A methionine in a loop, beside a helix bearing a leucine, a threonine and a pair of arginines, marked the binding site on this target, a GGDEF domain-containing protein from Brotaphodocola catenula. All structures and effects on binding described here were computed by a predictive model, not measured.

The target sequence: MKQEKLRQRARMDSLTGLLNVGAGKRRVEKLLEAQKQRMSGYNALFLMDIDDFKKINDTMGHKKGDEMIQCFVRVLKRTFRAEDVIYRMGGDEFAVFVERLQMPDLNMDTILRRLRAHIEEARREFPFLSVSTGAYLTNGFHTYDEYYVEADRALYETKKKGKNHDTIHKSTEGADHR

The starting design, a 65-residue minibinder: DEIDEEFEAARAALAATYELLLERIDRDDDPDSDEGRRRREALEEEFVAKWQALKEEFRERRRRR

Folding the sequences together gives this model.
Amino acid sequence: MKQEKLRQRARMDSLTGLLNVGAGKRRVEKLLEAQKQRMSGYNALFLMDIDDFKKINDTMGHKKGDEMIQCFVRVLKRTFRAEDVIYRMGGDEFAVFVERLQMPDLNMDTILRRLRAHIEEARREFPFLSVSTGAYLTNGFHTYDEYYVEADRALYETKKKGKNHDTIHKSTEGADHR
Amino acid sequence: DEIDEEFEAARAALAATYELLLERIDRDDDPDSDEGRRRREALEEEFVAKWQALKEEFRERRRRR
Repeated sequence: MKQEKLRQRARMDSLTGLLNVGAGKRRVEKLLEAQKQRMSGYNALFLMDIDDFKKINDTMGHKKGDEMIQCFVRVLKRTFRAEDVIYRMGGDEFAVFVERLQMPDLNMDTILRRLRAHIEEARREFPFLSVSTGAYLTNGFHTYDEYYVEADRALYETKKKGKNHDTIHKSTEGADHR
Repeated sequence: DEIDEEFEAARAALAATYELLLERIDRDDDPDSDEGRRRREALEEEFVAKWQALKEEFRERRRRR
């Protein structure tokens, strides 16, 4: 029991029950490594921030901020599949890695539509919930850091455009038949 | 231009339909159940076919232009 709780603390975020950043990165790296031994496919890394989260904590208290985080985690779990890697980067920042998209452009459109619909439903409880997203969609063999850097650039672009929006950066290697 | 705009609109419509059907499955079944997983997989196979057909239609229209 004590060893199991220590392993959970090393892998899991206590507020949300999501993987923490270290465990999330490690799982994505394992998926990317496994792809090297098989045919590569399209993958996407999503980075998401709750907009103005510091202001929310300052004006409404940390308990309400924690409740908003837990609410957004429910949004993520409704939007993404069980096989997707959902993890908390820290504070109000979250990541999701989606592997082996069969319809990359259609899949991204569908995912973002669902994400926004679920955020809108969550606004019934938290009317001020606002989320900025950056994503990197690519095929071929890339490192976790390459996914992260480009997704982070996309997220920065979203924040410069006024937040509460989604930006997708895409690169394609070879012929794109999917 | 006009064909590209039509393609974008058709993709958006297909994505909206896919979203609706996924929400219906999630509402009706436990997302972690075997039945829910099988239904999502079957839906995905259906939409792979629809997506390929849509891309082929617009690829042909571009070649003829």

Binder helix 1 lay along the target helix from Asp105 to His118, while binder helix 2 met the target's Met103 loop and C-terminal tail. Each step mutated the incumbent, the best design so far, and was compared with it.

The first step combined A15Q and Q52T, and ranked far lower. In helix 1, Ala15 had nestled against target Asp109 and Thr110, whereas glutamine met Leu106 instead. In helix 2, threonine lost the hydrogen bond from Gln52 to the target's His177 backbone. Crowding at position 15 was plausible, but either mutation could have been responsible.

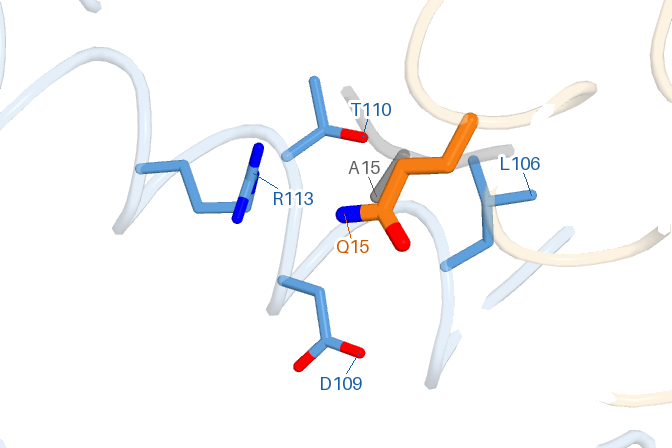
A15Q, with the old side chain in gray, the new one in orange, and target Leu106, Asp109, Thr110 and Arg113 in blue. Throughout, dashed lines are the polar contacts of just the one model drawn; a bond that most other predictions lack is treated as absent in the text.

Y18W, in helix 1, badly underperformed in silico. Tyrosine had bridged target Met103 and Thr110, but the tryptophan variant could not be placed reliably. The larger ring may not have fitted between them.

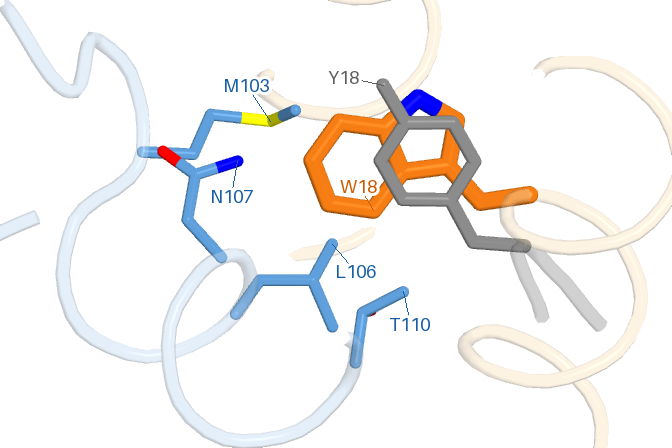
Y18W near target Met103, Leu106, Asn107 and Thr110.

W51Y, in helix 2, was expected to reduce affinity. Tryptophan had covered target Met103, Asp105 and Leu106 and hydrogen-bonded to the Arg178 backbone. Tyrosine kept only Met103 and Leu106, and binder Lys55 also lost its bond to Arg178. The broad indole, with its NH donor, apparently reached both the hydrophobic patch and the tail as a phenol could not.

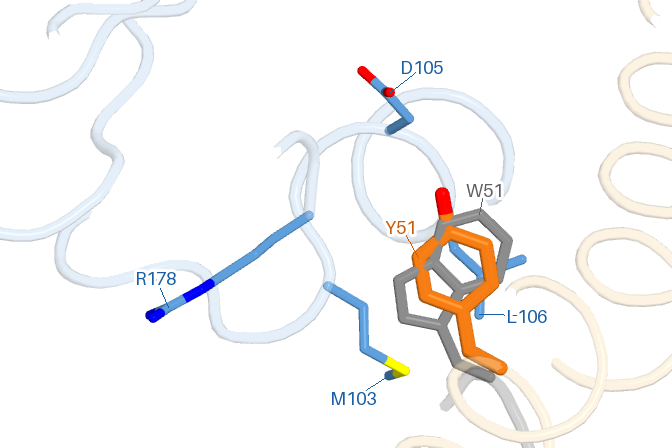
W51Y with target Met103, Asp105, Leu106 and Arg178.

L14W was far inferior by the score. This helix 1 leucine had rested against target Leu106, and with tryptophan the model found no dependable binding arrangement. A compact aliphatic contact probably left little room for a rigid double ring.

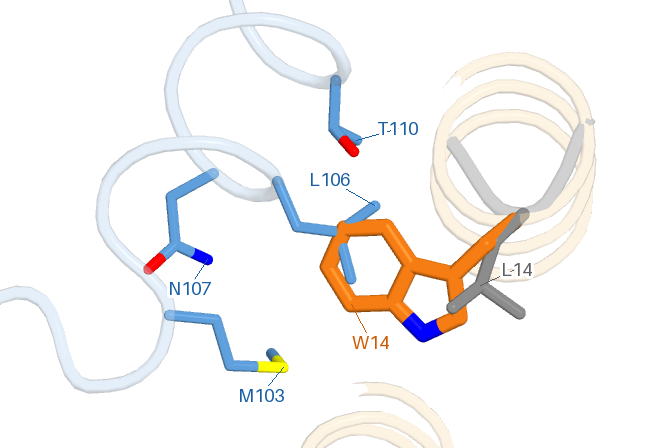
L14W, overlaid on the earlier design's pose, near target Met103, Leu106, Asn107 and Thr110.

Together, E44Q and F47L in helix 2 ranked much lower. Glu44 had hydrogen-bonded to target Gln102, and Phe47 had lain against Met103. The variant's placement was uncertain, and the cost of removing a charge could not be separated from that of removing an aromatic ring.

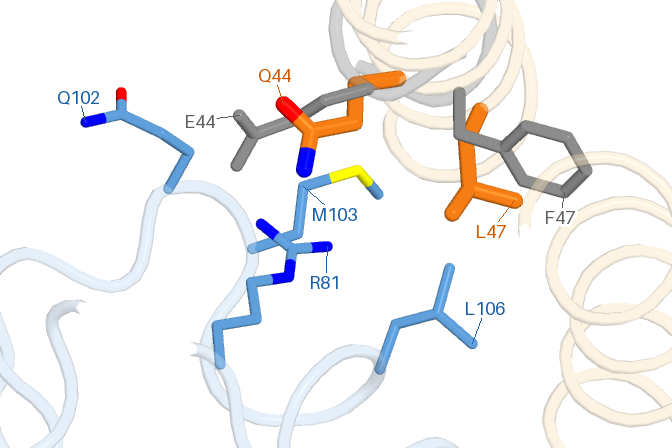
E44Q and F47L with target Arg81, Gln102, Met103 and Leu106.

E44Y was predicted to reduce affinity sharply. No trustworthy complex emerged to show what replaced the bond to target Gln102. Both substitutions at this position had removed a carboxylate, suggesting that this strong hydrogen-bond acceptor suited the loop, although only tyrosine was tested alone.

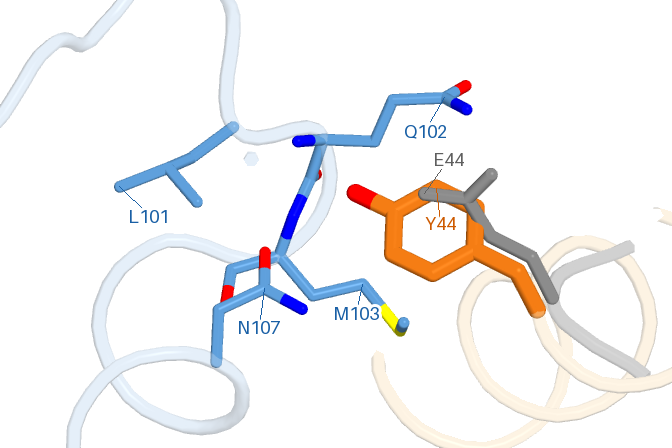
E44Y, superimposed on the earlier design's pose, beside target Leu101, Gln102, Met103 and Asn107.

With R11F, in helix 1, the design underperformed in silico by a wide margin. Arginine had touched target Asp105 and formed a salt bridge with Asp109. Phenylalanine contacted both, and Leu106 too, but could not pair with a charge. Meanwhile, binder Lys55 let go of the tail, and binder Arg40 came close to the similarly charged target Arg81. Added hydrophobic contact seemed a poor exchange for a cation beside two aspartates.

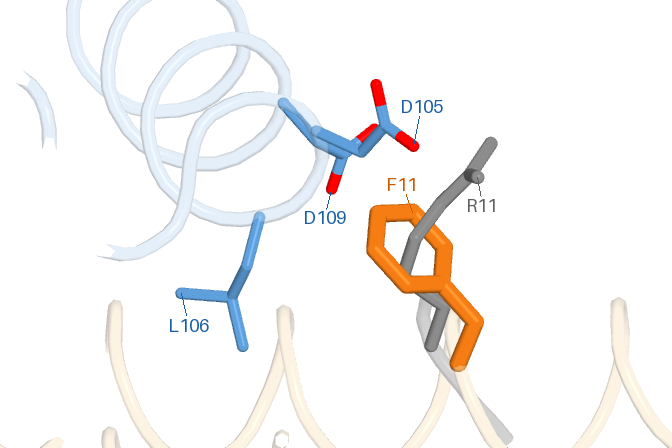
R11F facing target Asp105, Leu106 and Asp109.

The next step paired R11M with A12T and also ranked far lower. Methionine removed the charge that had engaged target Asp109, while threonine added a branched side chain where the Ala12 backbone had hydrogen-bonded to target Arg113. The binding geometry was unresolved. The result was consistent with a need for charge at position 11, without isolating it.

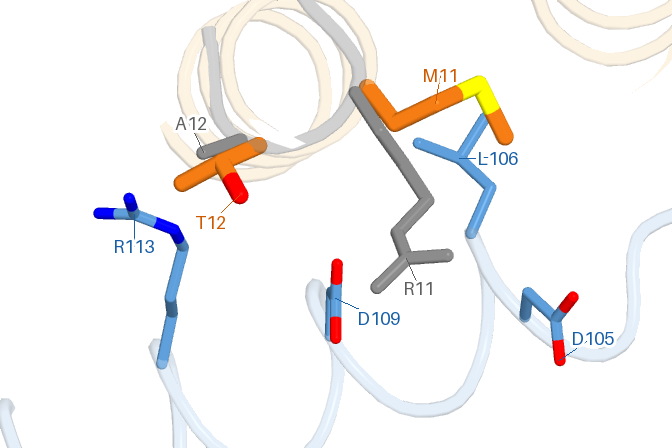
R11M and A12T, laid onto the earlier design's pose, with target Asp105, Leu106, Asp109 and Arg113.

A16S with Y18R, both in helix 1, proved greatly inferior by the score. Ala16 had only grazed target Arg113, whereas Tyr18 had spanned Met103 and Thr110. The model could not settle on a complex. Losing the ring seemed the likelier cause, though serine may have contributed.

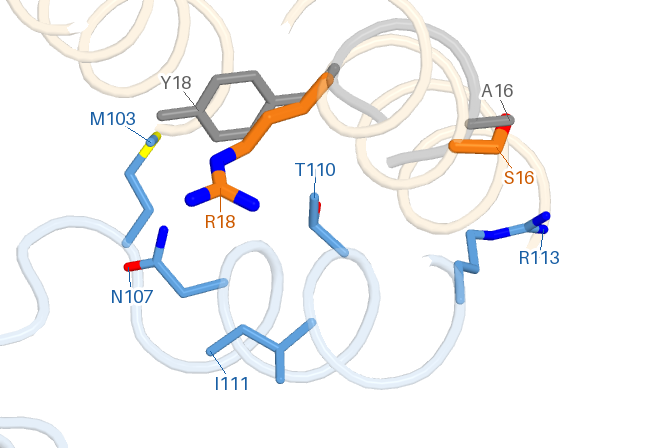
Y18R and A16S, overlaid on the earlier design's pose, near target Met103, Asn107, Thr110, Ile111 and Arg113.

E19G, in helix 1, was expected to enhance affinity, and the variant became the incumbent. Glutamate had pressed against target Arg113 and Arg114 without forming a salt bridge, while glycine merely brushed Thr110 and Arg114. The contacts did not explain the gain. Removing a poorly paired side chain may have let the helices settle together, despite glycine's usual cost to helix stability.

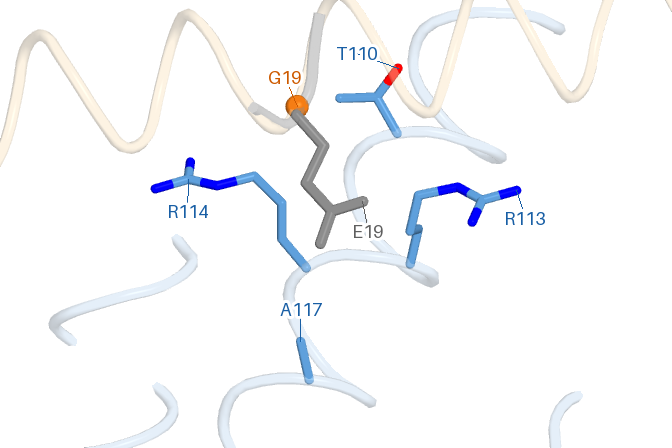
E19G opposite target Thr110, Arg113, Arg114 and Ala117.

L22Q, made on this Gly19 design, ranked about level with it and was not retained. Glutamine leaned on target Arg114 from helix 1 just as leucine had, suggesting that this contact did not require a strictly hydrophobic partner.

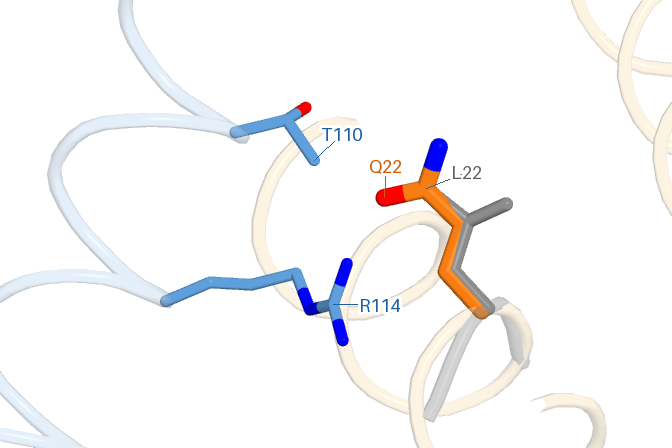
L22Q beside target Thr110 and Arg114.

For K55F, in helix 2, the model predicted a large reduction in affinity. Lysine had hydrogen-bonded to the backbone of target Arg178. Phenylalanine lay against His177 and Arg178, but its ring had no donor to offer. The exposed end of the target chain may have preferred a polar, positively charged neighbor.

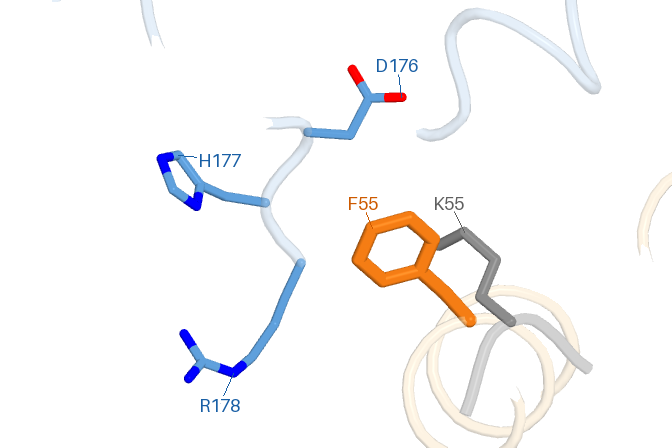
K55F with target Asp176, His177 and Arg178.

The combination of A12E and Y18Q underperformed the incumbent in silico. Position 12 traded a faint contact with target Arg113 for one with Asp109, a like charge. Gln18 hydrogen-bonded to target Thr110 but no longer reached Met103, which binder Glu44 now touched while also bonding to Asn107. These new contacts apparently did not compensate, although neither mutation could be blamed alone.

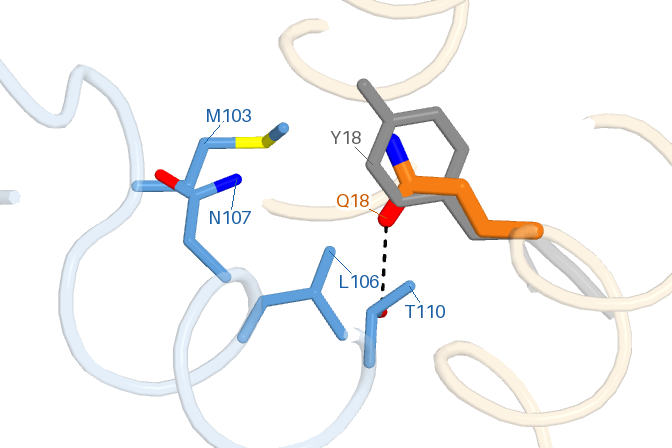
Y18Q near target Met103, Leu106, Asn107 and Thr110.

A12Y and E23D, both in helix 1, together outperformed the incumbent in silico and were carried forward alongside Gly19. Tyr12, like alanine, only skimmed target Arg113. The shorter Asp23 kept the salt bridge to target Arg114 and the hydrogen bond to His118, but gave up a salt bridge to Arg78. Elsewhere, binder Trp51 gained contact with Arg178, and binder Arg11 approached the positive target Lys170. These mixed changes offered no clear explanation, and the credit belonged to the pair.

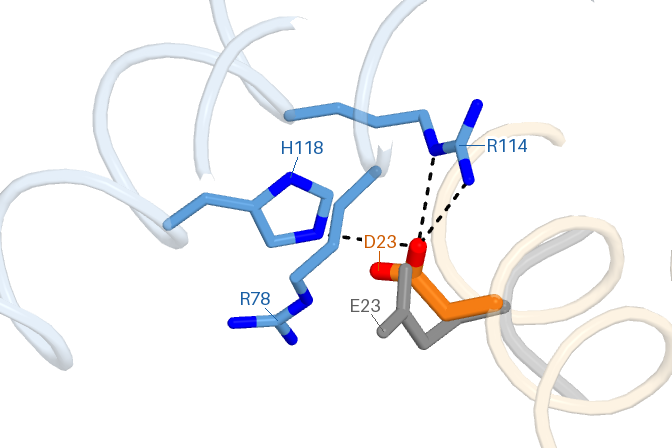
E23D with target Arg78, Arg114 and His118.

L22H ranked far below this new incumbent. Histidine still touched target Arg114, but binder Trp51 lost its newly gained contact with Arg178, and binder Arg11 drew away from Lys170. Since glutamine had been tolerated in the earlier background, the rigid ring was a likelier problem than polarity, though the local contacts did not show why.

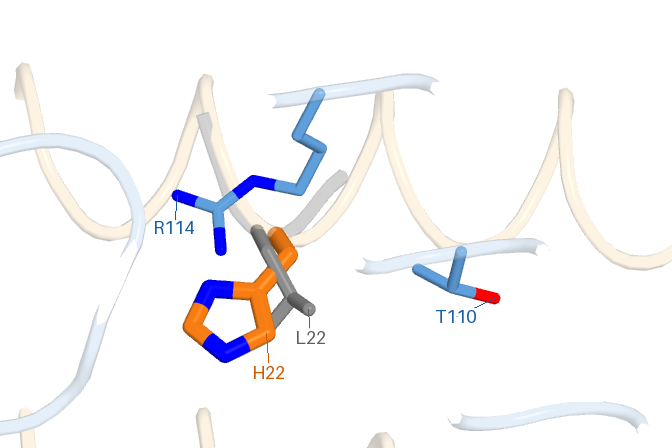
L22H beside target Thr110 and Arg114.

The best design overall carried A12Y, E19G and E23D. It ranked far higher than the start, and its interface was predicted with confidence.

Its sequence: DEIDEEFEAARYALAATYGLLLDRIDRDDDPDSDEGRRRREALEEEFVAKWQALKEEFRERRRRR

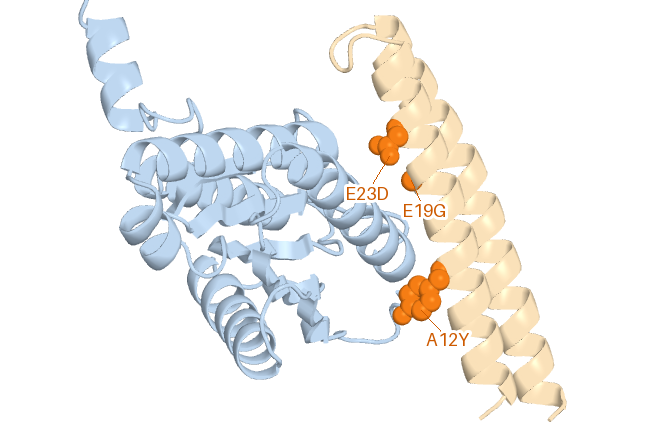
The final complex, with the target in pale blue, the binder in pale orange, and side chains that differ from the start as orange spheres.

The predictions favored a closely fitted hydrophobic center over target Met103, Leu106 and Thr110, built from binder Leu14, Tyr18, Phe47 and Trp51, with a small Ala15 alongside. Around it they favored complementary polar groups: binder Arg11 at target Asp109, Glu44 at Gln102, and the acidic Asp23 and Asp26 at Arg114, with Asp23 also reaching His118. Lysine was preferred to phenylalanine at binder position 55, although it made no steady contact in the final model.

Opposite the target's arginine pair, the model preferred glycine to glutamate at position 19, accepted leucine or glutamine at 22, and favored Tyr12 and Asp23 as a combination. It disfavored tryptophan at 14 or 18, tyrosine at 51, histidine at 22, and aromatic rings in place of the charges at 11, 44 and 55.